Tuning a nanobody against putative odorant-binding protein 56a from Aedini

The surface this nanobody covered on the target, putative odorant-binding protein 56a from Aedini mosquitoes, was mostly helical. It combined a patch of aromatic and aliphatic side chains with a more polar stretch carrying both acidic and basic residues. All structures and binding outcomes here were computed, and none was measured.

Target sequence: MTSIRLLGLIVFAGVLGQCASQISSDDAKKIDDYRKECVELSDVSVESAVKIHSGVEIEDPDWSTKRYVQCFFQKMQFMDENGVMLKDAVVEFFSRIQDESRAKAMVQNCDIQKENPLDTAYAVLVCYQRNKN

Starting nanobody: QVQLVETGGGLVQPGGSLRLSCTASGFTFNRYSMYWVRQAPGKGLEWLSEITAFSGSTSYADSVKGRFTISRDNAKNTLYLQMNSLQPDDTAVYFCAKHEYPGGIGFFGTLYWGQGTQVTVSS

Numbering runs sequentially along each chain and follows no antibody scheme. At the start, the binder's CDR3 set I105, F107 and F108 against the hydrophobic patch, while E50 and T52 in CDR2 paired with the target's R35 and D32, respectively. Each design was made from the running best, and its replacements, all in the binder, were kept only if predicted affinity was higher.

1. P102V, in CDR3, gave lower predicted affinity than the starting nanobody. The proline had only grazed target I23, whereas valine rested against target S21 in a shifted pose. CDR1 picked up contacts, but binder I105 lost target I31 and F93, and binder F107 lost target I52. Proline restricts the backbone and may have kept the loop's hydrophobic residues in position.

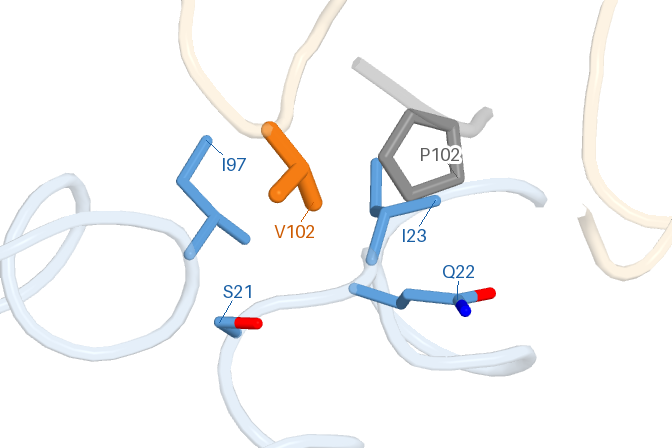
P102V near target S21, Q22, I23 and I97, with the old binder overlaid on the new pose, the old side chain in gray, the new one in orange and target residues in blue. Throughout, dashed lines are the polar contacts of just the one model drawn; some don't hold up in repeat predictions, and the text doesn't count them.

2. With H99D, at the base of CDR3, predicted affinity was lower. Histidine had packed against target S54, while aspartate made only marginal contact with target H53. A short, charged side chain probably covered this spot poorly, and a new backbone hydrogen bond between binder F107 and target H53 did not compensate.

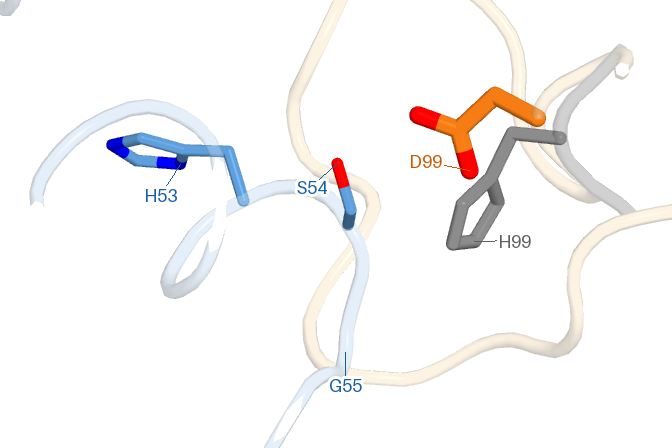
H99D beside target H53, S54 and G55.

3. H99L also lowered predicted affinity. Leucine kept the contact with target S54 and added H53, but the pose moved, and binder F107 lost target I52 as binder F54 gained target K29. With both a charged and a hydrophobic replacement falling short, histidine's particular shape or polarity seemed to suit this position.

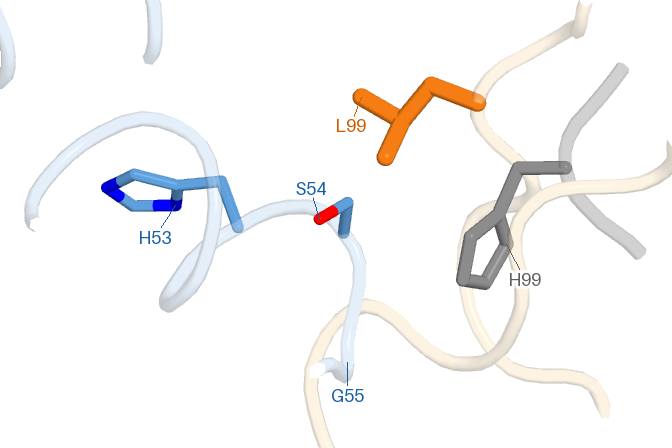
H99L beside target H53, S54 and G55.

4. Pairing S55R in CDR2 with G109I in CDR3 left predicted affinity lower. Serine's hydrogen bond to target D32 gave way to an arginine that packed on target K29 and D32, bonded to the K29 backbone and formed a salt bridge with D33. Isoleucine added packing and a backbone hydrogen bond at target S54, which glycine had scarcely reached. Binder F107 again lost target I52, which may have outweighed these gains, though neither replacement could be blamed alone.

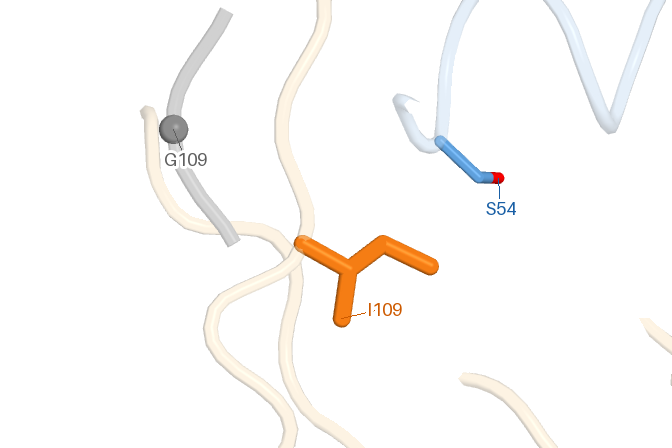
G109I beside target S54, with the old binder overlaid on the new pose.

5. Predicted affinity was lower for P102K. Like valine, lysine traded a faint contact with target I23 for packing on S21, and the pose shifted. CDR1 again gained contacts while binder I105 and F107 lost the same hydrophobic partners as in design 1. Such similar behavior from unlike side chains pointed to the missing proline as the cause.

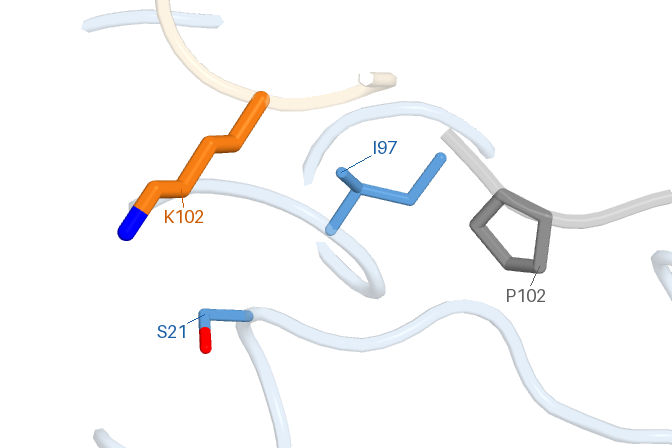
P102K near target S21 and I97, with the old binder overlaid on the new pose.

6. R31G, in CDR1, gave higher predicted affinity and became the running best. Arginine had only brushed target S21 and Q22, and glycine made no lasting contact. The gains appeared in CDR3, where I105 reached target F94 and G106 formed backbone hydrogen bonds with target H53 and G55. Removing a long side chain from the rim may have let that loop settle better.

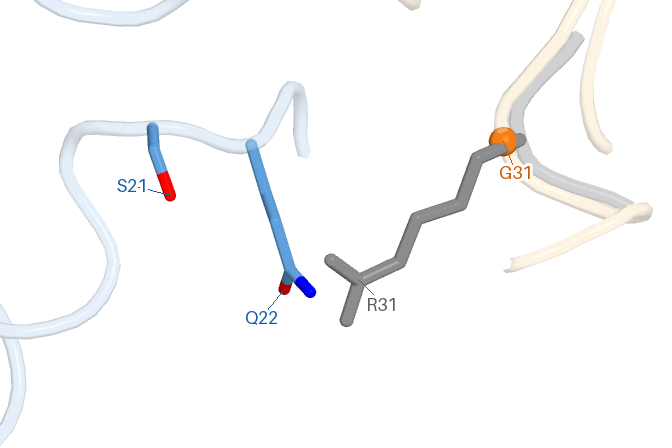
R31G near target S21 and Q22.

7. E50F in CDR2 together with I105Q in CDR3 made predicted affinity far lower. Glutamate had formed a salt bridge with target R35 and touched V50, while isoleucine had nestled among target I31, F72, M76, F78, F93 and F94. The new design could not be placed reliably, so its contacts were unknown. Losing a charge pair and putting a polar amide into a hydrophobic cluster were both plausible costs, but their shares could not be separated.

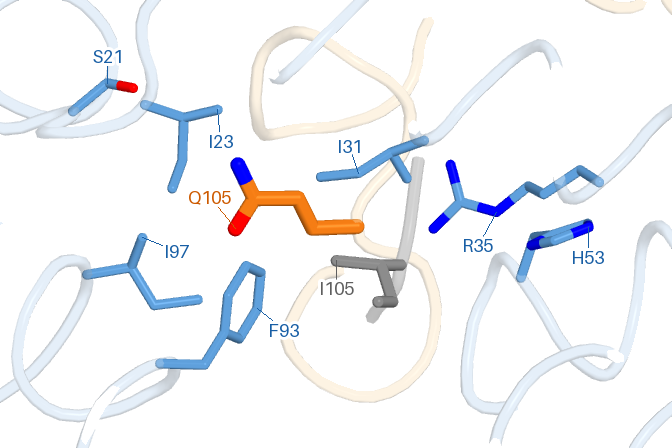
I105Q with target residues including I31, R35, H53, F93 and I97.

8. For A53P in CDR2 plus Y101F in CDR3, predicted affinity was higher, and both joined R31G in the running best. Proline packed against target A28, which alanine had hardly met. Phenylalanine kept tyrosine's contact with target I97 but not Q98. Target H53 now bonded to the backbone of binder I105 in place of G106. A stiffer CDR2 or a less polar ring beside target I97 could have helped, but neither was tested alone.

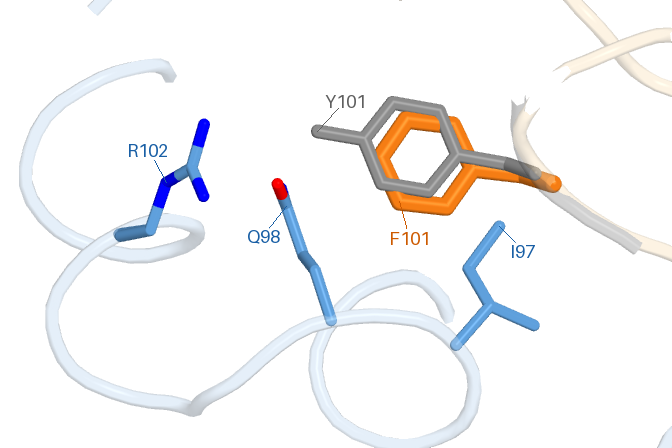
Y101F near target I97, Q98 and R102.

9. P102M came out lower in predicted affinity. Proline by now lay against target I23 and I97, and methionine exchanged both for Q22. As with valine and lysine, a side chain lacking proline's ring seemed unable to hold this part of CDR3 in place.

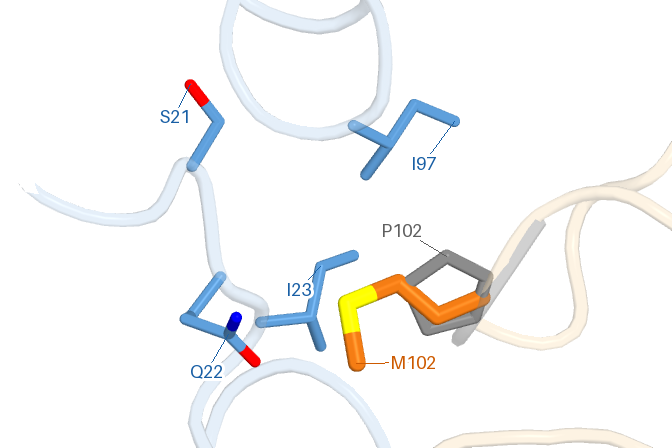
P102M near target S21, Q22, I23 and I97.

10. G104I, in CDR3, lowered predicted affinity. Glycine's backbone had bonded to target R35; isoleucine packed on target I31, D32 and R35, and its backbone bonded to H53. Although a salt bridge appeared between binder E100 and target R102, binder T52, S57 and I105 lost their hydrogen bonds to target D32, K36 and H53, respectively. The added bulk probably disturbed this polar network.

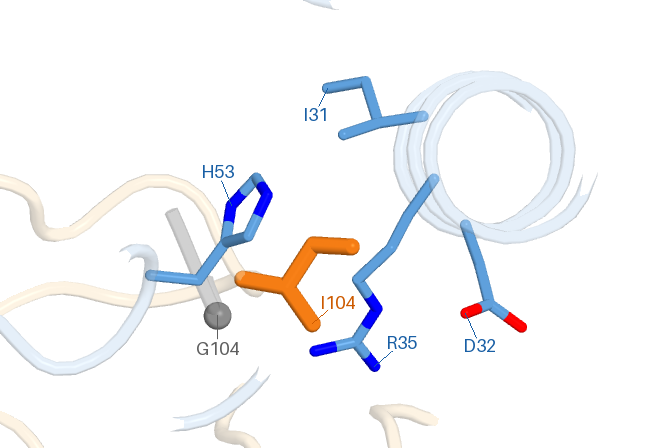
G104I among target I31, D32, R35 and H53.

11. Predicted affinity was much lower when T52Q and F54L were combined in CDR2. Glutamine kept threonine's packing and hydrogen bond with target D32. Leucine retained target S25 and A28 but lost S24, and binder F107 gained target F78. These modest contact changes did not explain so large a drop.

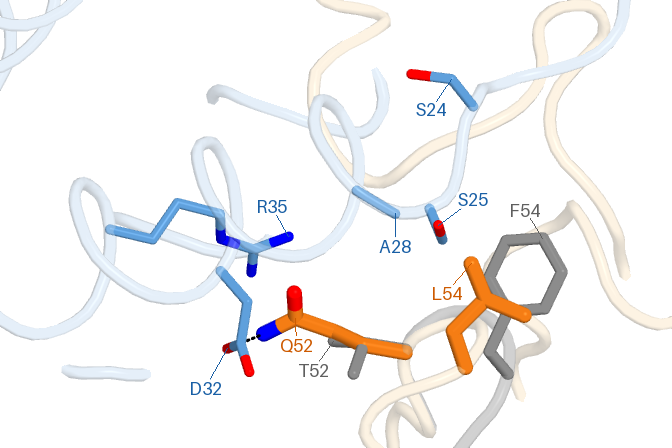
T52Q and F54L near target S24, S25, A28, D32 and R35, with the old binder overlaid on the new pose.

12. S59W in CDR2 with F108H in CDR3 left predicted affinity about unchanged, so neither was kept. Serine had skimmed target V46 and V50, whereas tryptophan covered both along with R35, K36 and V39. Histidine preserved phenylalanine's packing on target F94, Q98 and M106 and added a hydrogen bond to Q98. Meanwhile, binder E50 lost target V50, and binder I105 lost its bond to target H53. The replacements may each have been neutral or may have offset one another.

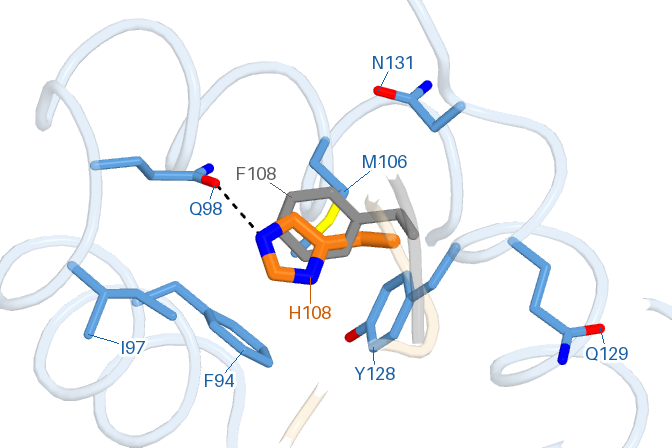
F108H with target residues including F94, Q98, M106 and Y128.

13. G106Q, in CDR3, resulted in lower predicted affinity. Glutamine packed on target I97, but glycine's backbone bond with target G55 disappeared, as did the neighboring bond from binder I105 to target H53. Glycine permits backbone angles that other residues disfavor, and the loop may have needed them here.

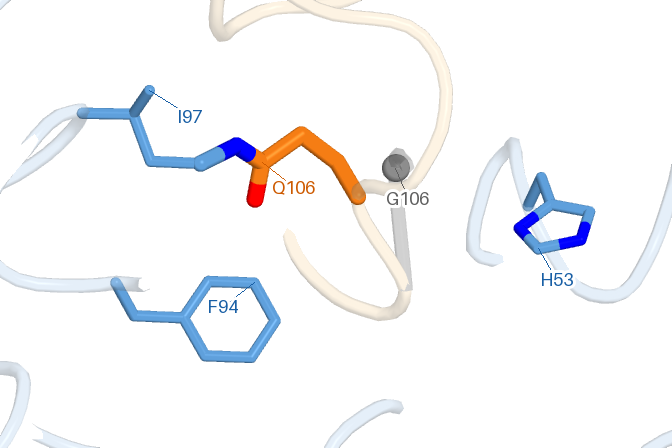
G106Q near target H53, F94 and I97.

14. With F29V, in CDR1, predicted affinity was higher, and the replacement entered the running best. Neither side chain made persistent contact with the target, and the only change elsewhere was that binder F54 lost target S24. The contacts did not account for the gain; altered packing within CDR1 was one possibility.

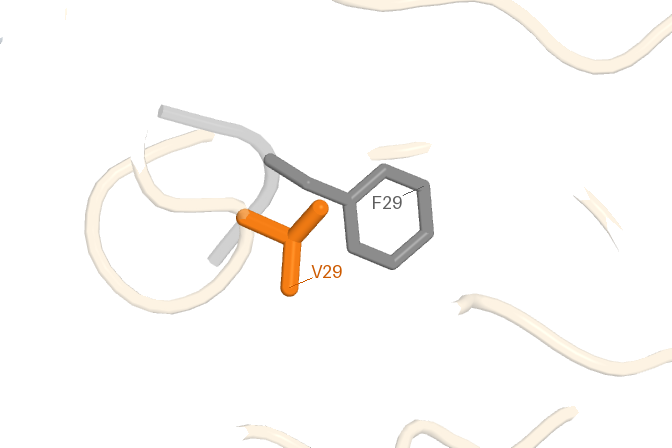
F29V, with no target residue close enough to be drawn.

15. L111G, near the end of CDR3, sent predicted affinity far lower. Leucine had only a glancing contact with target S54, and glycine had no steady one. Binder E50, H99 and P102 lost their packing on target V50, S54 and I97, respectively, although other contacts formed, including a bond from binder S55 to target D32. Leucine may have braced the loop in a way that flexible glycine could not.

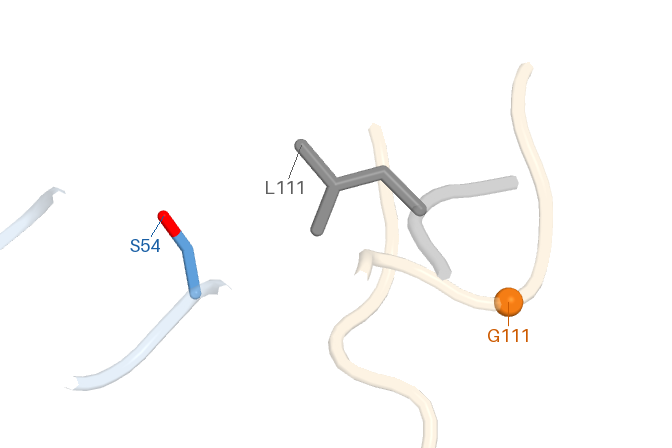
L111G beside target S54.

16. G103P and F108M, both in CDR3, gave much lower predicted affinity. Glycine had lightly touched target I23, A28 and I31, while proline packed on I23 and I97. Methionine held on to target Q98 and M106 but lost phenylalanine's contact with F94, and binder I105 lost its bond to target H53. A constrained backbone, the missing aromatic ring or both could have been responsible.

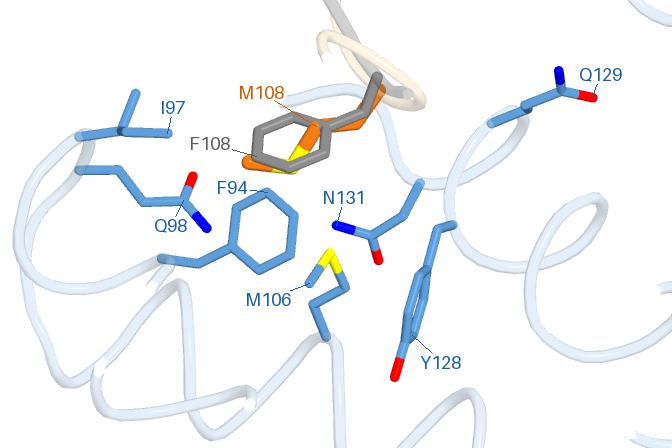
F108M with target residues including F94, Q98, M106 and Y128.

The best overall was design 14, carrying F29V, R31G, A53P and Y101F. Its predicted affinity was far higher than that of the starting nanobody, and its interface was modelled with confidence.

Final nanobody: QVQLVETGGGLVQPGGSLRLSCTASGFTVNGYSMYWVRQAPGKGLEWLSEITPFSGSTSYADSVKGRFTISRDNAKNTLYLQMNSLQPDDTAVYFCAKHEFPGGIGFFGTLYWGQGTQVTVSS

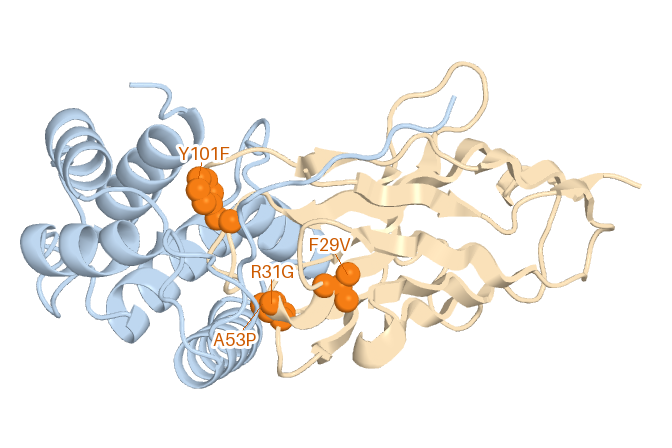
The final complex, with the target in pale blue, the binder in pale orange and side chains that differ from the start as orange spheres.

Against this target, the predictions favored a hydrophobic CDR3 anchor: aliphatic I105 against target F72, F78, F93 and F94, aromatic F107 against a cluster including target I52, F73, L125 and Y128, and a ring at binder position 108 beside target F94 and M106. On the polar side, the favored design kept acidic E50 opposite target R35, and the small hydroxyl residues T52 and S57 at target D32, with S57 also reaching target K36. Binder F54 covered target S25 and A28, while binder Y35 and W47 flanked target V50.

The predictions also favored preserving the binder residues that appeared to shape CDR3, namely H99, P102, G104, G106 and L111. Gains came from smaller side chains at CDR1 positions 29 and 31, and from P53 and F101 as a pair. The changes to avoid were removing the salt bridge and the I105 anchor together, stripping the loop of its support, and adding bulk that won local contacts at the expense of existing packing or hydrogen bonds.